# An antibody Fv against a NADAR domain-containing protein

The starting design is an antibody Fv whose heavy and light chains both rest on the target, a NADAR domain-containing protein. All structures here are models, and every effect on binding is an estimate that no experiment has checked.

Target sequence: MEKFTFFYRSQSPFSQWYPSVFIVDGVEFNCAEQYMMFKKAQLFGDEEAASKIMQAPTPREQKARGRSVRGFDQALWEANCRQFVYDGNYAKFTQNPNLLKHLLKTKGTTLVEASPTDTIWGVGLAETDARIRYRKSWRGTNWLGEILTRLREDAQQKEEQPS

Starting design: VH: QVQLVQSGAEVKKPGSSVKVSCKASGGSLSRYYYSWVRQAPGQGLEWMGGIFLELDITNYAQKFQGRVTITADESTSTAYMELSSLRSEDTAVYYCARREVYGKILGINYWGRGTLVTVSS VL: DIQMTQSPSTLSASVGDRVTITCRASEGAIILLAWYQQKPGKAPKLLIYKASNLQSGVPSRFSGSRSGTEFTLTISSLQPDDFATYYCQQAQFDPPTFGGGTKVEIK

The two are predicted to dock like this:
């Protein structure tokens, strides 16, 4: 029977909003949301939005700046956004050993974002909803949970094969 | 401009508890990470734990896990640290300290003046 | 937990000397490394944040640098006001941890 690790919102280390400092290509980020929104602005060539995202201190402000990115194209975003989320979280967890330990402790489970409202990144159900325990009953695709589950597996392989 | 005003010095007996308060002037307590750091006489700084109300995060150093409780009251802008089962080696100055969580300066830039807690029989 | 090993524990110096204090992390790529100055009977004062950035109001004779897991605080020309105890701290991983301190004394 498939086992789940549920998480929701910014108090969880698995949340895009959880405070975490990491560096990608020489650029410093203060949470995974900031990375995602910065990559969104870059994808659409909006340098002003990219700069404002990097100056925004909170994930709420960073997300708001990301919503106003000019030249947005849904199909192009959907083709790239999961890779951006993977790359940001990879840097977040591999550069923050305490967070990586949290992730590795979920071994043998599928991570699930128990968001009652997000049907793309989460499952559209709160953790308190009994239907969340059955994948067939989910109301969302759980893209964040699936990405983090894969990231855990990738990180476990590197821990077992250090070079 | 921000001031962290701590409660006064205390003398305690072994086995008792102490609760130190830290009142923040000017602004919401919940937007900042509040830490408790102690310093025994002639010793270095030791982080005990911290609280960030906005994300409902409370963290404790492993050494104090089970003896320390950190809480906060947004309505009075006051953070609290309670240390139980006091021993003579808990004699120290206890600082409250504040940092930003997401801002540009992520070091502790505001410190209380400290509260001396003396544990003697 | 991340251990911060600070050296030396005590340093004797004269006004005008160049002073170097080191701090080494036990593991991890630490970005949020801070340096604090503490004088007797006072709370610590933030000098350096993110390893190399001077806090507002800190004299330019103070500098910080990083090489791998090793961090350095340098005072280019020691002044009378600089005789104090100095601490490093990482604040990136929970729990935040301090180095053991370096007391800078008059030679």

Numbering runs sequentially along each chain. Binder residues are marked heavy or light, and all others belong to the target.

Heavy L55, V101 and Y102 gather around target P19, with the tyrosine also reaching W17, N30 and the stretch from P57 to P59. Light I31 and L32 cover target V21, and light K50 pairs with target E28. CDR-L3 lies along target Q95 to N98. Each variant is compared with its parent, the best design at that point.

## The light-chain loops and the surface around target P19

What happens with K to R at light position 50, together with D to N at light position 94?

Prediction: The variant underperforms in silico. In the parent, light K50 in CDR-L2 forms a salt bridge with target E28, and the backbone of light D94 in CDR-L3 hydrogen-bonds to target N98. Arginine keeps the charge in a bulkier form, while asparagine removes a negative charge. The variant cannot be placed reliably, and either swap could be responsible.

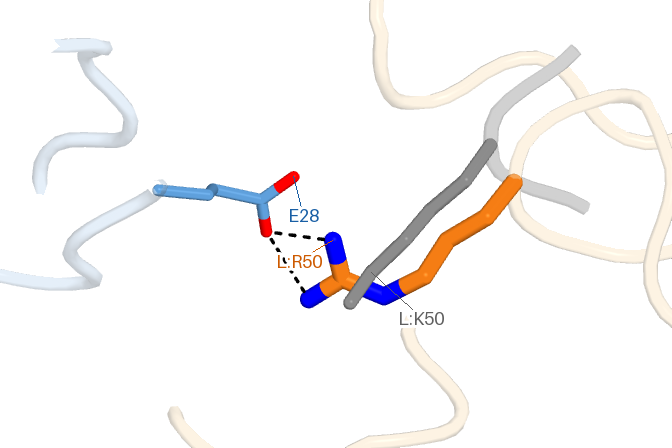
K to R at light position 50 beside target E28, with the old side chain gray, the new one orange and target residues blue. Only one of the repeated predictions is pictured each time, with dashes for its possible hydrogen bonds; the description keeps to bonds found in a majority of the models.

How does A to N at light position 29 fare?

Prediction: The calculation finds little difference, and the parent stays. This CDR-L1 alanine only grazes target Q95, which may explain why a larger, polar residue matters little. The asparagine's own contacts are uncertain.

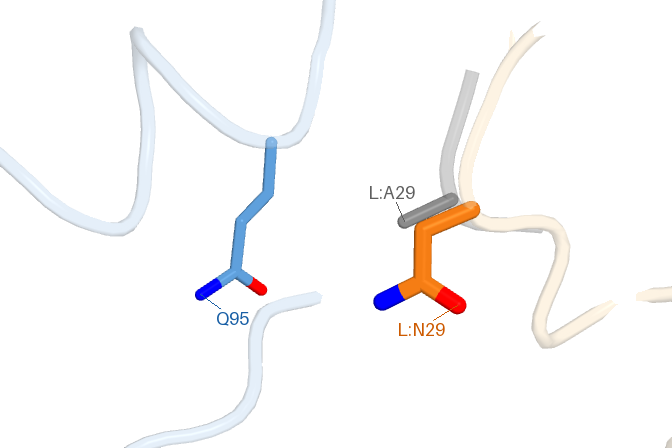
A to N at light position 29, near target Q95.

What about Y to L at heavy position 102, with A to E at light position 29?

Prediction: The pair is expected to reduce affinity. Heavy Y102 in CDR-H3 packs against target P19, N30, P57, T58 and P59. Its side chain hydrogen-bonds to the W17 backbone, and its own backbone to N30. Leucine lacks the flat ring that suits proline-rich surfaces, while the glutamate introduces charge near target Q95. No dependable structure emerges, and the two effects cannot be separated.

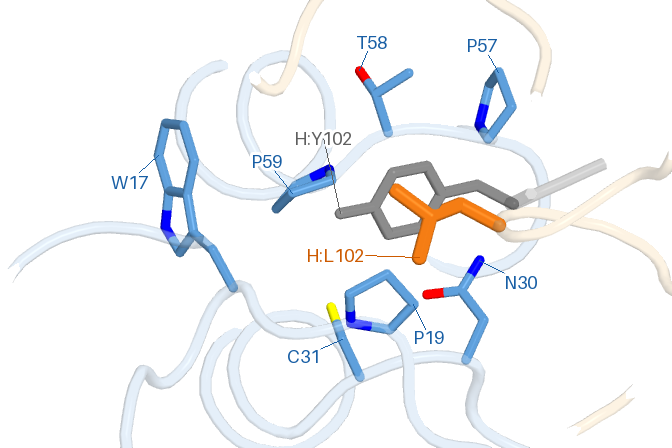
Y to L at heavy position 102, among target W17, P19, N30 and P59.

What does L to H at heavy position 55 do?

Prediction: The calculation disfavors it. This CDR-H2 leucine rests on target S10 and P19. A more polar, rigid histidine may fit there less comfortably, although the model does not settle on an arrangement.

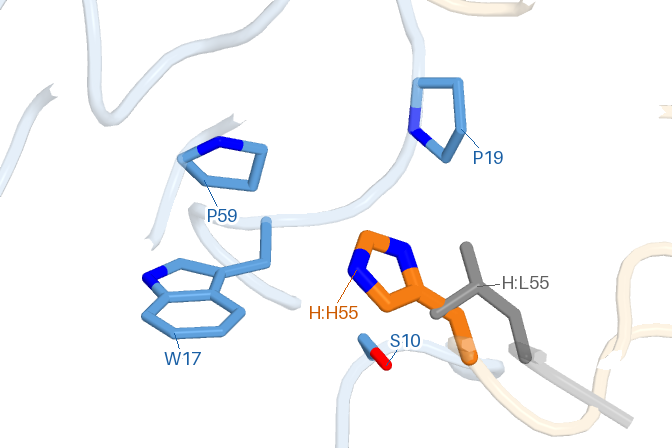
L to H at heavy position 55, with target S10, W17, P19 and P59.

How does D to S at light position 94 compare?

Prediction: Serine is predicted to weaken binding. The parent's hydrogen bond to target N98 comes from the backbone, which serine could also supply. That contact therefore does not explain the loss, and the variant's placement is too uncertain to add anything.

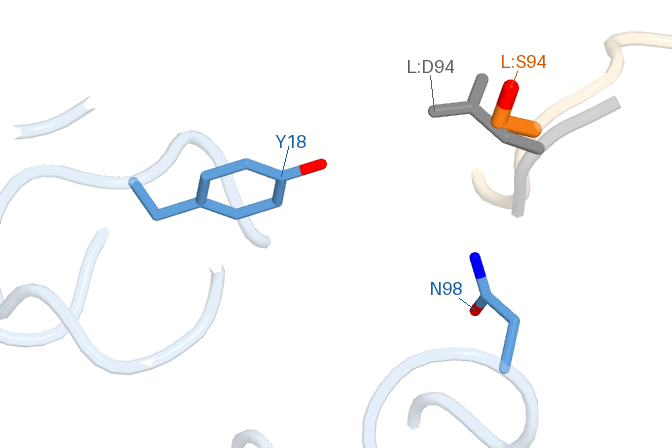
D to S at light position 94, near target Y18 and N98.

What follows from Y to H at heavy position 102?

Prediction: This swap underperforms in silico. Histidine is aromatic, but smaller and more polar than tyrosine, and may cover the surface between target P19 and P59 less well. Its actual contacts remain unresolved.

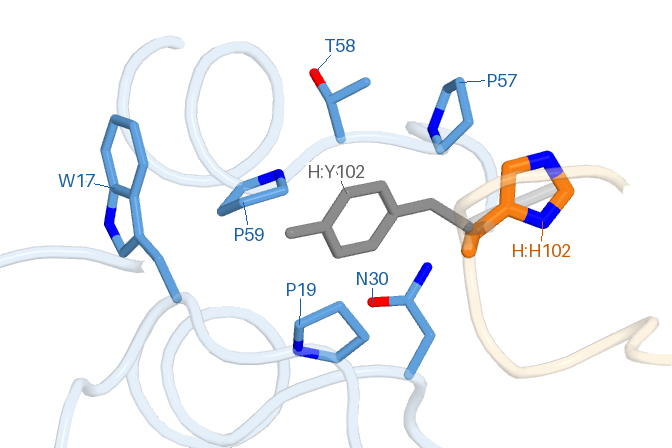
Y to H at heavy position 102, overlaid on the parent's pose with target W17, P19, N30 and P59.

What is the effect of K to N at light position 50?

Prediction: Lower affinity is expected. Short, neutral asparagine cannot reproduce the lysine's salt bridge to target E28. That is a plausible cause, though no trustworthy model of the variant confirms it.

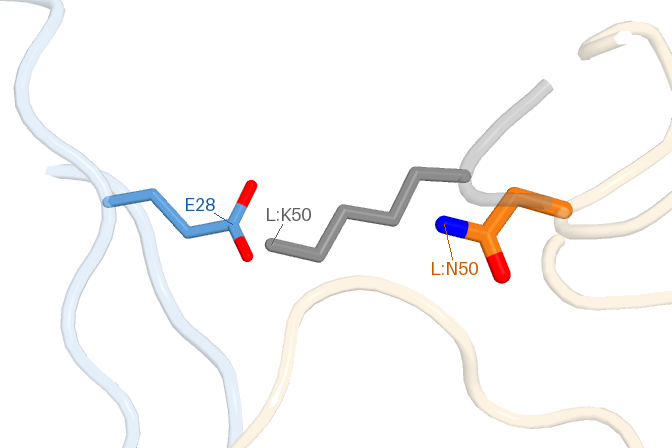
K to N at light position 50, opposite target E28.

What about L to K at heavy position 55 combined with Y to K at heavy position 102?

Prediction: The combination is disfavored by the calculation. Both original residues pack on target P19, and flexible, charged lysines seem poor partners for that nonpolar ring. The binding geometry is unclear, and neither swap can be singled out.

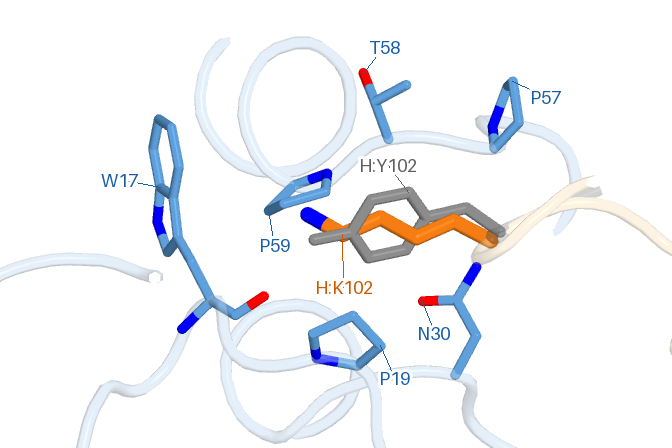
Y to K at heavy position 102, overlaid on the parent's pose with target W17, P19, N30 and P59.

How does Q to N at light position 92 turn out?

Prediction: Binding is predicted to weaken. This CDR-L3 glutamine hydrogen-bonds to target N96 and the backbone of V21. Asparagine carries the same amide on a chain one carbon shorter, so it may lack the reach, but it cannot be positioned with confidence.

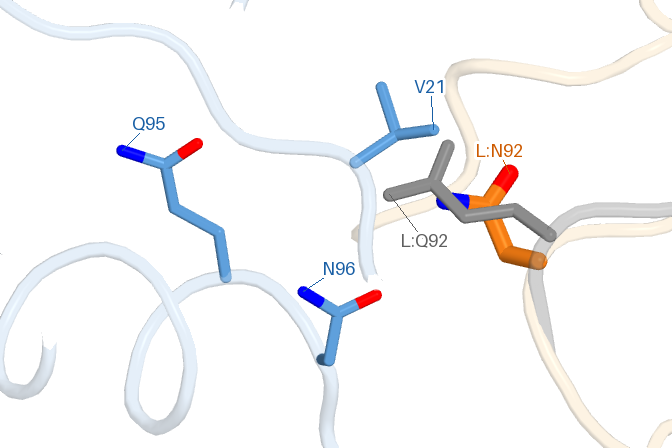
Q to N at light position 92, with target V21, Q95 and N96.

## CDR-H3 and the flanking loops

What does V to A at heavy position 101 do?

Prediction: The variant outperforms in silico and becomes the parent. The CDR-H3 valine packs on target P19, whereas alanine only brushes it. Less contact does not itself explain a gain, but removing a branched side chain may let the neighboring loops settle more easily.

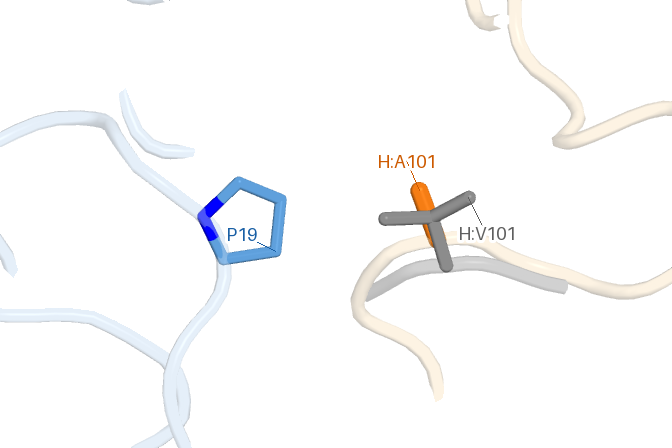
V to A at heavy position 101, beside target P19.

What happens with L to N at heavy position 55 and I to F at light position 31?

Prediction: A large drop in affinity is expected. In this parent, heavy L55 lies against target S10 and W17, and light I31 in CDR-L1 against target V21 and I23. Asparagine gives up nonpolar surface, while phenylalanine may crowd its site. The modeled complex is unreliable, and either swap or both may be at fault.

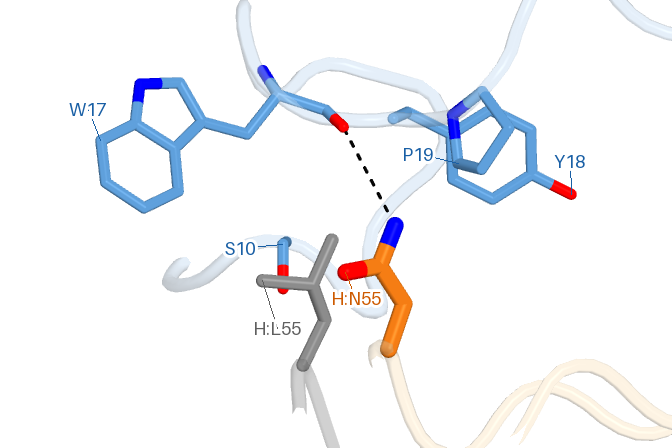
L to N at heavy position 55, with target S10, W17, Y18 and P19.

How does D to S at light position 94 fare on this parent?

Prediction: The calculation strongly disfavors it. Light D94 now hydrogen-bonds to target Y18, alongside its backbone bond to N98. Serine is shorter and uncharged, so losing the link to Y18 could explain the steeper penalty here. Where the serine would sit is unknown.

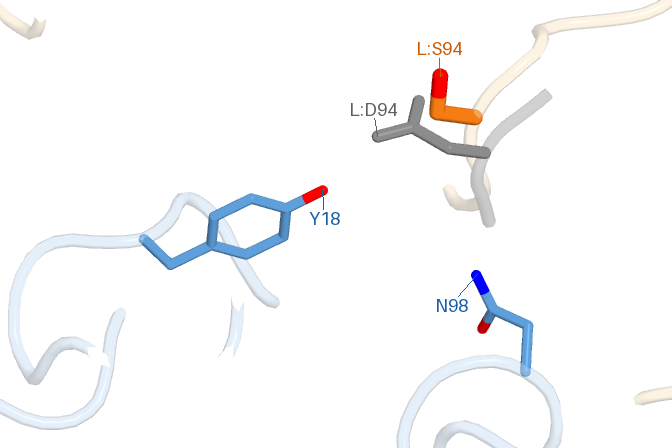
D to S at light position 94, with target Y18 and N98.

## CDR-L3 and the tip of CDR-H3

What comes of Q to E at light position 92?

Prediction: The swap is expected to enhance affinity, and it is carried forward. Glutamine's hydrogen bond to target N96 gives way to glutamate packing on P97 and hydrogen-bonding to the N98 backbone. A carboxylate is a good acceptor for backbone NH groups, which may account for the gain.

Elsewhere, light A29 and light I31 gain contact with target P97, and heavy R31 with target T58. Heavy I57 leaves target P19, light I31 leaves I23, and light L32 leaves V21.

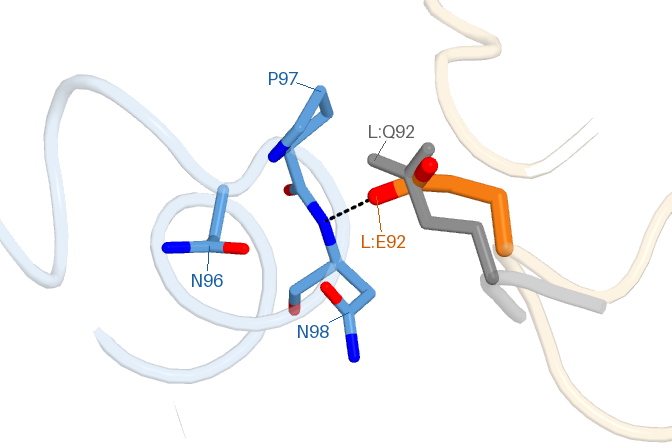
Q to E at light position 92, with the old binder overlaid on the new pose beside target N96, P97 and N98.

What does Y to F at heavy position 102 do?

Prediction: It underperforms by a wide margin in silico. The parent's tyrosine packs on target P19, N30 and P59 and hydrogen-bonds to the W17 backbone. Phenylalanine keeps the ring but lacks the hydroxyl for that bond, which may matter in this parent's pose. The variant yields no convincing pose of its own.

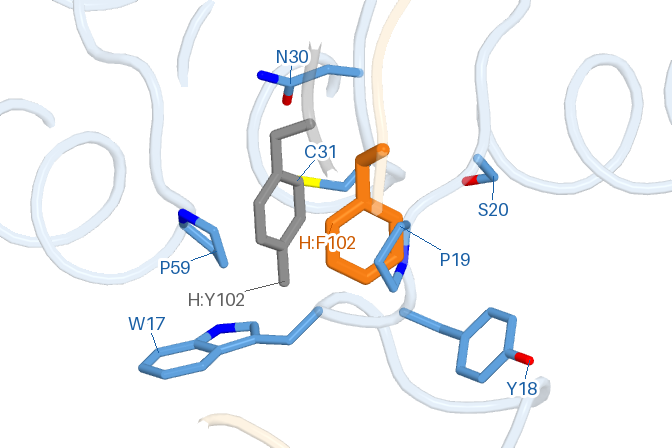
Y to F at heavy position 102, overlaid on the parent's pose with target W17, P19, N30 and P59.

And Y to Q at heavy position 102?

Prediction: Glutamine is predicted to weaken binding sharply. It can form hydrogen bonds but has no ring to lay against target P19 and P59. Lost packing is a reasonable guess, since the new contacts are undetermined.

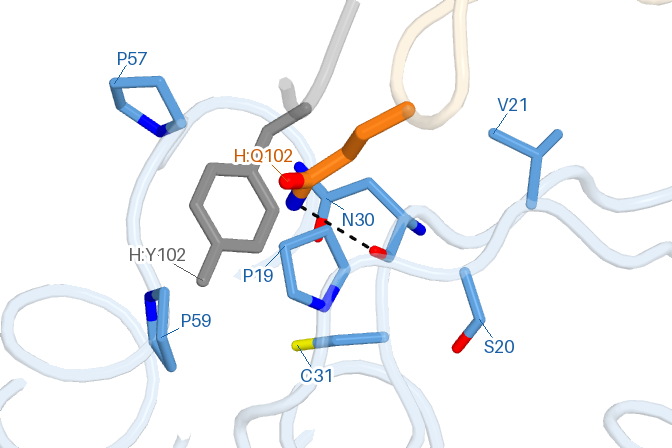
Y to Q at heavy position 102, among target P19, N30, C31 and P59.

What about Y to F at heavy position 102, together with P to G at light position 95?

Prediction: The calculation strongly favors the pair, and both swaps are kept. The pose shifts. Heavy F102 loses the bond to target W17, retains the packing on P19, N30 and P59 and the backbone bond to N30, and adds contact with C31. Light P95 in CDR-L3 has no consistent target contact, whereas the glycine's backbone hydrogen-bonds to target N98.

Heavy L55 also gains a backbone hydrogen bond to target S10, heavy I57 returns to P19, and light I2 meets P97. Heavy R31 releases target T58, while light I31 and light E92 release P97.

Glycine frees a backbone that proline constrains, which may permit a pose where the tyrosine hydroxyl is dispensable. Since phenylalanine alone fares badly on the same parent, the glycine makes the difference in its presence. Glycine's effect without it is untested.

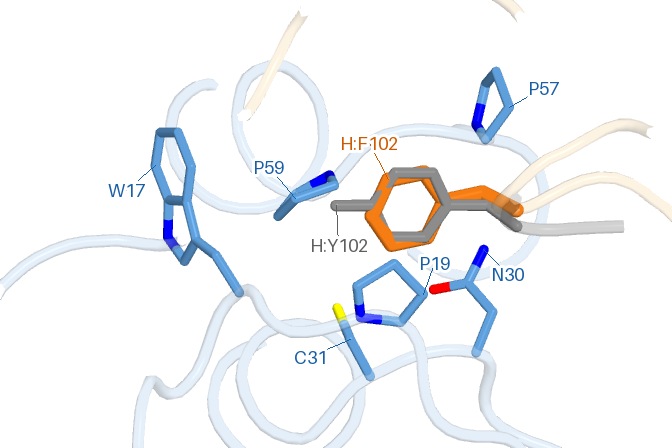
Y to F at heavy position 102, with target W17, P19, N30, C31 and P59.

## The interface as a whole

The best design carries V to A at heavy position 101, Y to F at heavy position 102, Q to E at light position 92 and P to G at light position 95. It far outperforms the starting design in silico, and its interface is modeled with confidence.

Final design: VH: QVQLVQSGAEVKKPGSSVKVSCKASGGSLSRYYYSWVRQAPGQGLEWMGGIFLELDITNYAQKFQGRVTITADESTSTAYMELSSLRSEDTAVYYCARREAFGKILGINYWGRGTLVTVSS VL: DIQMTQSPSTLSASVGDRVTITCRASEGAIILLAWYQQKPGKAPKLLIYKASNLQSGVPSRFSGSRSGTEFTLTISSLQPDDFATYYCQQAEFDGPTFGGGTKVEIK

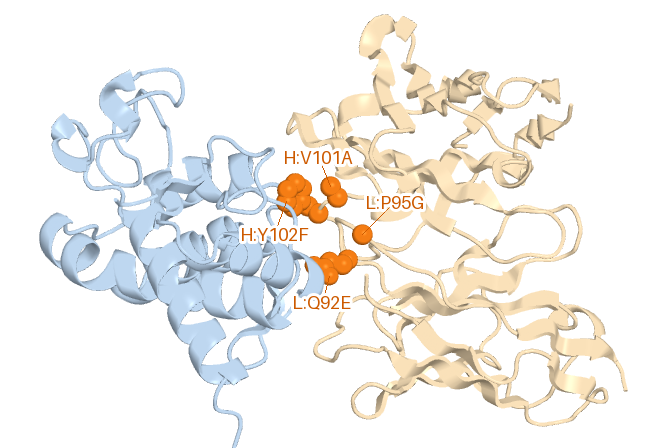
The whole final complex, with the target pale blue, the binder pale orange and side chains that differ from the start as orange spheres.

Around target P19, the predictions favor nonpolar packing, supplied by heavy F52, heavy I57, heavy F102 and light F93, with heavy L55 nearby on S10 and W17. Heavy position 102 does best with a six-membered aromatic ring: tyrosine alongside light P95, or phenylalanine alongside light G95. Its neighbor at heavy position 101 is better small.

Along target N96 to H102, the favored design offers acidic side chains and an accessible backbone. Light E92 hydrogen-bonds to target N98 and the L99 backbone, light D94 to H102, and the backbones of light D94 and G95 to N98. Light I31 and L32 provide aliphatic cover for the patch at target V21. Salt bridges join light K50 to target E28, heavy E54 to target R60, and light E27 to target K101, though only the light K50 position is probed here.

The predictions argue against shortening light position 92 to asparagine, putting serine at light position 94, or removing the charge at light position 50. They also disfavor histidine at heavy position 55, histidine or glutamine at heavy position 102, and phenylalanine there without the accompanying light-chain glycine.